Client: The target is a bacterial carboxyltransferase domain-containing protein: MGIEAKFSFVSESSLLIEISDKIDYEISEKINALSLALKKLDIIDITISYSSLLVDFDPLRHNFDEFMSEVKAIYNLTMLSFSTTNKEPNIREVFVKFGGQFGPDLKYVAEFHGISEEEVIEEFTSKIYKVFMLGFTPGFAYMGILSDRIATPRLPVPRLVVEAGSVGIAGNQTGIYPTRSPGGWRIIGRTEQVMFSPEKEDPFFLKPSDYVRFIRIDCES

The starting minibinder is: MSYIERYLRQMIMHIYSPIKIVDDEDDVGEIIFMLSRFIEEVKKNRDSLTDPLLKKFASVLPFMYERTKNPEVKDALEFHRDELIALLRQ

Modelled complex:
Amino acid sequence: MGIEAKFSFVSESSLLIEISDKIDYEISEKINALSLALKKLDIIDITISYSSLLVDFDPLRHNFDEFMSEVKAIYNLTMLSFSTTNKEPNIREVFVKFGGQFGPDLKYVAEFHGISEEEVIEEFTSKIYKVFMLGFTPGFAYMGILSDRIATPRLPVPRLVVEAGSVGIAGNQTGIYPTRSPGGWRIIGRTEQVMFSPEKEDPFFLKPSDYVRFIRIDCES
Amino acid sequence: MSYIERYLRQMIMHIYSPIKIVDDEDDVGEIIFMLSRFIEEVKKNRDSLTDPLLKKFASVLPFMYERTKNPEVKDALEFHRDELIALLRQ
Repeated sequence: MGIEAKFSFVSESSLLIEISDKIDYEISEKINALSLALKKLDIIDITISYSSLLVDFDPLRHNFDEFMSEVKAIYNLTMLSFSTTNKEPNIREVFVKFGGQFGPDLKYVAEFHGISEEEVIEEFTSKIYKVFMLGFTPGFAYMGILSDRIATPRLPVPRLVVEAGSVGIAGNQTGIYPTRSPGGWRIIGRTEQVMFSPEKEDPFFLKPSDYVRFIRIDCES
Repeated sequence: MSYIERYLRQMIMHIYSPIKIVDDEDDVGEIIFMLSRFIEEVKKNRDSLTDPLLKKFASVLPFMYERTKNPEVKDALEFHRDELIALLRQ
């Protein structure tokens, strides 16, 4: 039994739709389907979160009651017609150097769970993860869901510097730091692939609804 | 839509997220950091952002204020709302 969907005008020009309070693959797929369906409306944009989305619109182009009714109708139709079996996932491959200078926390993650570093890497790379939302810094994708065998709490005190491309674990989530920044996630590896390219027309490598497969690469250092 | 506008909208949702706002006390520092970074990016990119967009951001922060229980987050939201309003007066 889940939470009934909530529809809230959070400003004169923004409508929030919340369909759950959980992080879940099916809920996220419903959010993605709802986002696509709502883009048919005369709106500015939609921003996706784990189990909610924000619809930005021009209040001068809408009657609020009519807009809410249209949104609810699309929501109901989308939920009634929802099926995961009809989707082809977009799978992005990310190549990662694990451990050592590239993953200073890999040993900690292994020790926290009483398994080897090799077992952590195998567990991490054996799953395909979903991008639930972007946030934090431009191009940072929040991904999940990690196996309980490797899910690890954040650092108690964040590092002042985490290198661009660092692959981290925080609870049951994983992510890639797009730029050099502070950060509190457990760093297990690093990719040389670029997550954020502001000079490109399409600056974000990873987007909500993408799936990610991490592939281990060997390194001499 | 520019990447900066899209990123700022994404930050609003990340800060507001029911998981982040409602009751994750372990994330207070991250929320405050994200609010500070949000405002820094708005200021840095002010010339490429419209007044209606800044007004939208300023109006969403009170909604977040009512949803958080943490006084440090409340203080940060109030402070940053005032900063957005100040930018609109320029």

Consultant: Every structure and effect on binding discussed here is computed, not measured.

Client: What do Q10L and H14M, both in the binder's first helix, do together?

Consultant: Predicted affinity decreases. Leu10 still rests against the target's Thr47 and Leu134, as Gln10 does. Met14, however, loses His14's hydrogen bonds to the target's Tyr142 and Phe136 backbone, which its side chain cannot readily replace. That is the likelier cause, though the swaps are not separated.

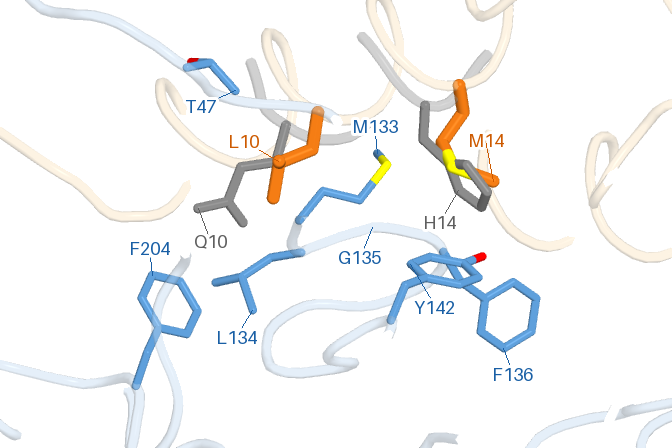
Q10L and H14M near target Thr47, Leu134, Phe136 and Tyr142, with old side chains gray, new ones orange and target residues blue. Here and below, any dashes link polar atoms that lie close in one sampled model; the description keeps to bonds found in a majority of the models.

Client: What about F33L with L54I?

Consultant: The pair is predicted to be neutral, so the parent stays. In helix 2, Leu33 meets the target's Phe136 and Pro182 just as Phe33 does, suggesting that an aromatic ring is unnecessary. Binder position 54, in helix 3, makes no lasting target contact either way.

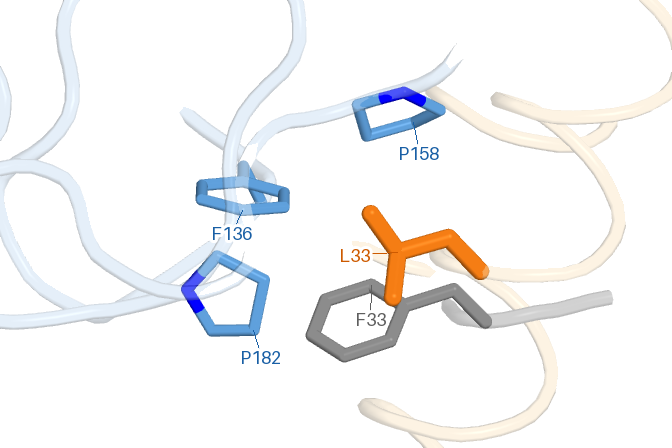
F33L beside target Phe136, Pro158 and Pro182.

Client: And K56H, in helix 3?

Consultant: Predicted affinity hardly moves. The binder's Lys56 forms a salt bridge with the target's Asp56 and hydrogen bonds to its Ser13. Histidine bonds to the target's Ser11 and Ser14 instead, apparently an even trade.

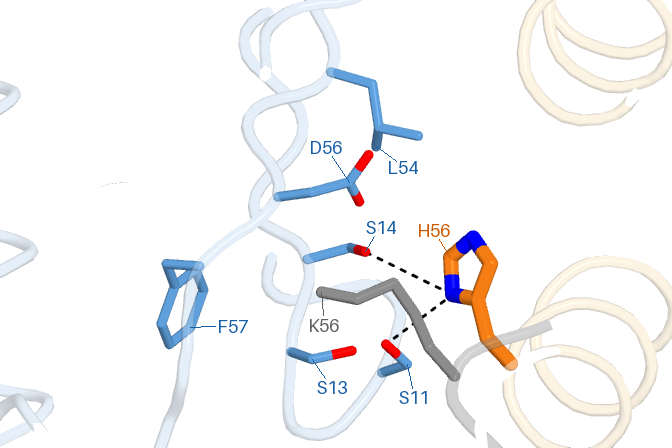
K56H among target Ser11, Ser13, Ser14 and Asp56.

Client: How does Y7T fare with H14M?

Consultant: This design underperforms in silico. In helix 1, Tyr7 hydrogen bonds to the target's Phe136 backbone and lies against Thr137 and Pro138, while the shorter threonine only grazes that loop. Met14 again lacks the histidine's hydrogen bonds. H14M recurring in poorer designs casts suspicion on it, but Thr7 may contribute.

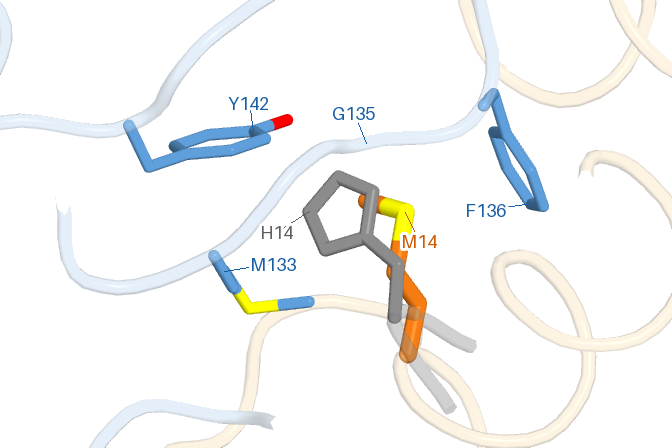
H14M beside target Met133, Gly135, Phe136 and Tyr142.

Client: What does Y7V do alone?

Consultant: It leaves predicted binding about level. Valine gives up the backbone hydrogen bond but nestles against the target's Pro138, Phe196 and Phe204. Hydrophobic contact seems to compensate, so the tyrosine hydroxyl looks dispensable.

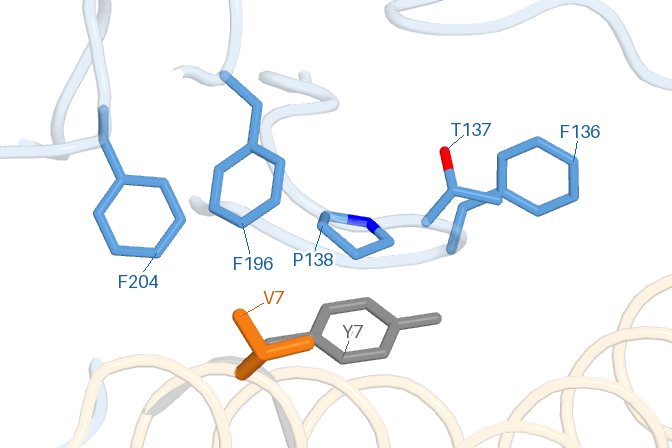
Y7V near target Phe136, Pro138, Phe196 and Phe204.

Client: Suppose we combine K56R and V60A in helix 3?

Consultant: The predicted effect is neutral. Arginine preserves the positive charge and the salt bridge to the target's Asp56, and hydrogen bonds to its Ser14. Val60 only brushes the target's Val10 and Ser11, so shrinking it to alanine probably sacrifices little.

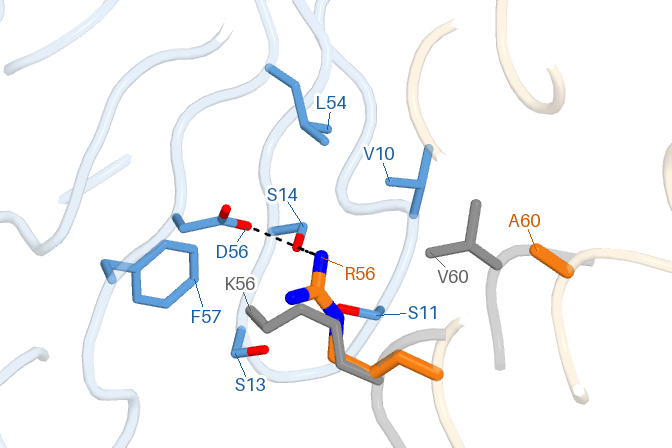
K56R and V60A near target Val10, Ser11, Ser14 and Asp56.

Client: And S59D, on the same helix?

Consultant: The design matches the parent in silico. Serine and aspartate both skim the target's Val10 and Ser11, and the new negative charge finds no partner.

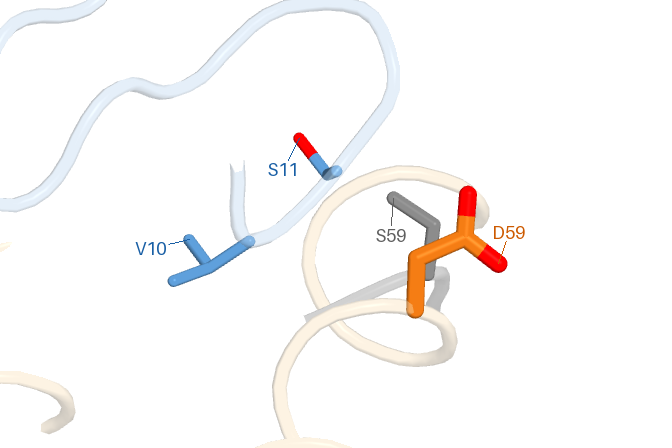
S59D beside target Val10 and Ser11.

Client: What happens with E30D in helix 2?

Consultant: Predicted affinity holds steady. The shorter acid retains the salt bridge to the target's Arg154 and also touches its Phe136. Either side-chain length evidently delivers the charge.

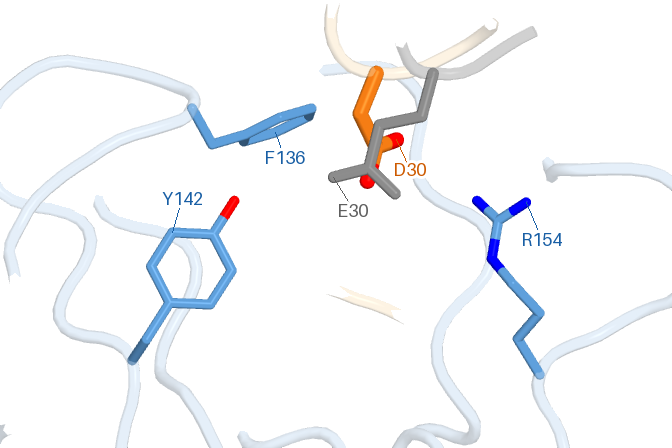
E30D with target Phe136, Tyr142 and Arg154.

Client: How about L35A?

Consultant: It is predicted to make no real difference. Neither leucine nor alanine at this helix 2 position engages the target consistently, so the swap says little about the interface.

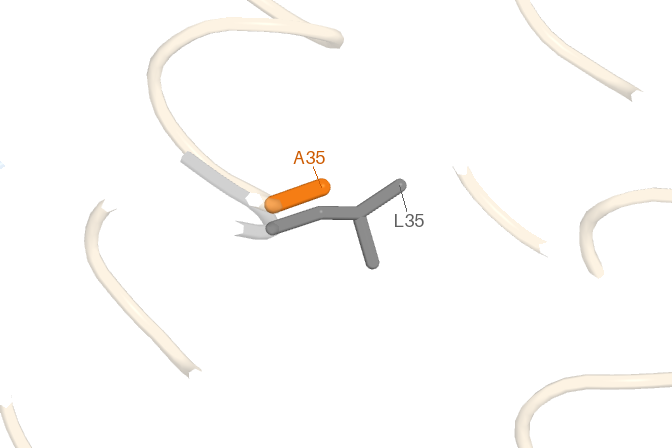
L35A, with no target residue close enough to be drawn.

Client: What comes of M13W with S59R?

Consultant: Together they are neutral in silico. In helix 1, Met13 fits among the target's Leu16, Thr47, Ser49, Ser52, Leu53 and Leu54. The bulky tryptophan retains only Leu16, Thr47 and Leu54. Meanwhile, Arg59 reaches the target's Ser11 and forms a salt bridge with Glu12. A gain could be masking a loss, so tryptophan alone may not be harmless.

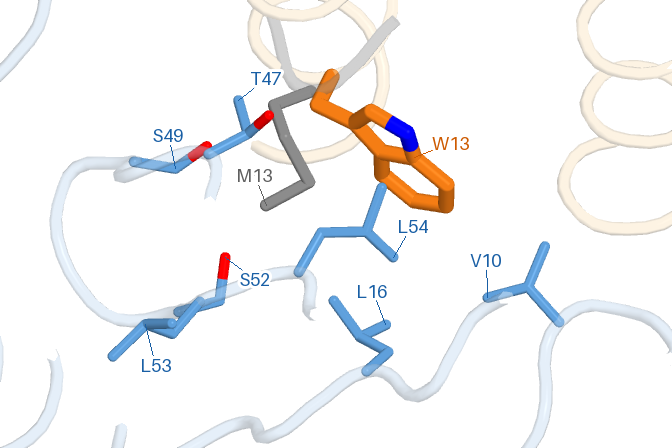
M13W among target Leu16, Thr47, Ser49, Ser52, Leu53 and Leu54.

Client: And S59G?

Consultant: Predicted binding is essentially unchanged, and the starting design remains the parent. Glycine makes just a glancing contact with the target's Ser11. With aspartate also tolerated, the serine side chain seems to contribute little.

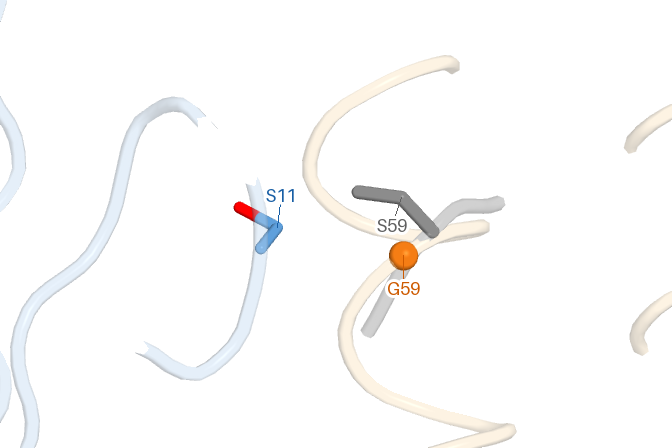
S59G beside target Ser11.

Client: What does R9H do in helix 1?

Consultant: It outperforms the parent in silico and is carried forward. Arg9 forms a salt bridge with the target's Asp56, whereas His9 settles against its Thr47. Elsewhere, the binder's Tyr16 gains contact and a hydrogen bond with the target's Glu18. That bond also appears in neutral designs, so the contacts don't fully explain the gain. A compact ring may simply fit better than a long, flexible arginine.

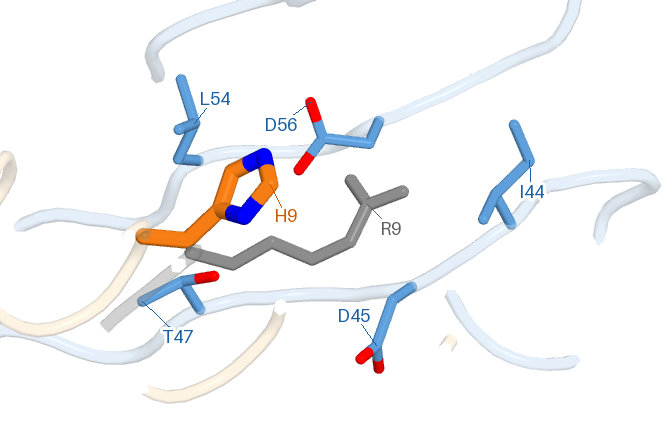
R9H near target Asp45, Thr47, Leu54 and Asp56.

Client: On that parent, what do S17H and V60I do?

Consultant: Predicted affinity increases, making this the new parent. In helix 1, Ser17's hydrogen bond to the target's Ser49 gives way to a histidine ring lying against its Ile23 and Tyr50. Ile60 keeps the valine's contact with the target's Val10, with a slightly larger side chain. The binder's Lys20 also gains a salt bridge to the target's Asp21. Covering more nonpolar surface plausibly helps, but neither swap can take the credit alone.

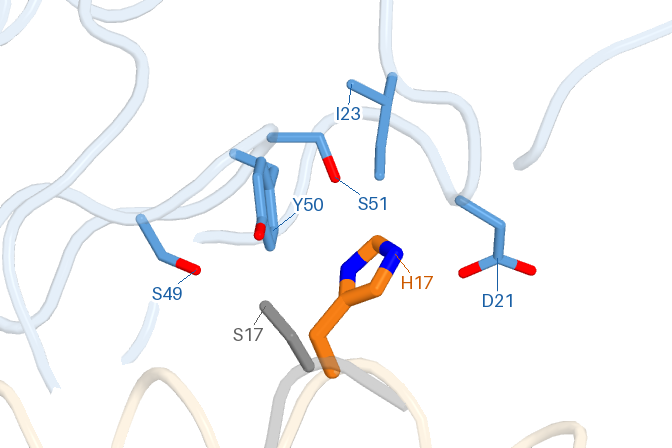
S17H near target Asp21, Ile23, Ser49 and Tyr50.

Client: How do E30Q and F63M compare?

Consultant: They give a poorer predicted binder and are not kept. Uncharged Gln30 loses the salt bridge to the target's Arg154. In helix 3, Phe63 spans the target's Ser8, Val10 and Leu16, while methionine holds only Val10. The binder's Met13 also slips away from the target's Leu16 and Leu53. The missing charge, the missing ring or both could be responsible.

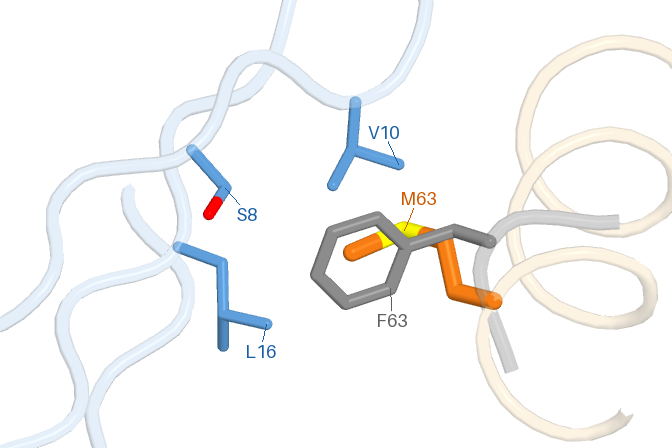
F63M against target Ser8, Val10 and Leu16.

Client: What about Q10K?

Consultant: It is predicted to be strongly deleterious. The parent's Gln10 sits against the target's Leu134, but with lysine no reliable bound arrangement emerges, leaving no new contacts to interpret. A reasonable inference is that this site resists a positive charge, which is costly to bury beside a nonpolar side chain.

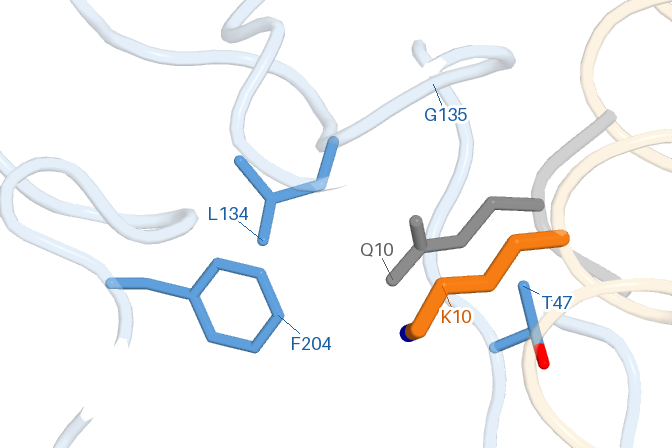
Q10K near target Thr47, Leu134, Gly135 and Phe204.

Client: And G29S with K56S?

Consultant: Predicted affinity stays about the same, and the parent is retained. Position 29, in helix 2, has no persistent target contact with either residue. Ser56 exchanges the salt bridge to the target's Asp56 for hydrogen bonds to its Ser11 and Ser14, while the binder's His9 picks up a hydrogen bond to that aspartate. Like K56H, this suggests the positive charge is optional.

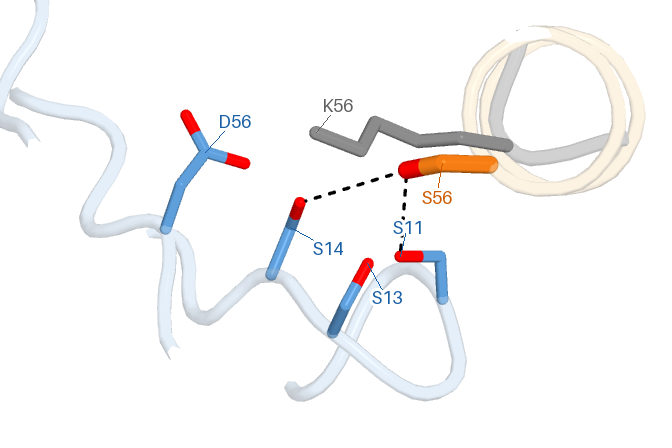
K56S among target Ser11, Ser13, Ser14 and Asp56.

Client: Which design comes out best overall?

Consultant: The one carrying R9H, S17H and V60I. It is a far better predicted binder than the start, with a confidently modelled interface. Its sequence is: MSYIERYLHQMIMHIYHPIKIVDDEDDVGEIIFMLSRFIEEVKKNRDSLTDPLLKKFASILPFMYERTKNPEVKDALEFHRDELIALLRQ

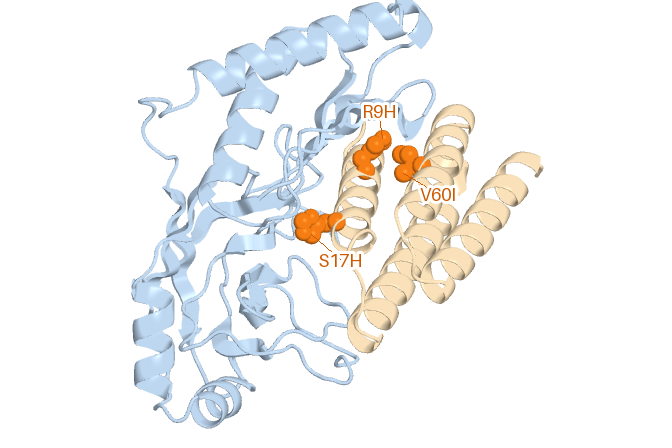
The final complex, with the target pale blue, the binder pale orange and side chains that differ from the start as orange spheres.

Client: So what does this target want from a binder?

Consultant: The predictions favor a first helix that fits closely and carries much of the interface. They favor histidine over arginine at binder position 9, against the target's Thr47, and uncharged glutamine at 10, beside its Leu134. Met13 fills the patch around the target's Leu16 and Leu54, and His14 sits by its Met133 and Tyr142. A ring at 17 covers the target's Ile23 and Tyr50, though its predicted benefit comes paired with Ile60 against the target's Val10. Position 7 accepts tyrosine or valine against the target's Pro138.

On the other helices, the predictions support keeping an acid at 30 for the target's Arg154 and phenylalanine at 63 over its Ser8, Val10 and Leu16. Position 56 accepts varied hydrogen-bonding side chains, 33 takes leucine or phenylalanine, and 59 is permissive.

Above all, they argue against lysine at 10. Methionine at 14 also looks unfavorable, as does losing the acid at 30 together with the ring at 63, although that evidence comes only from paired swaps.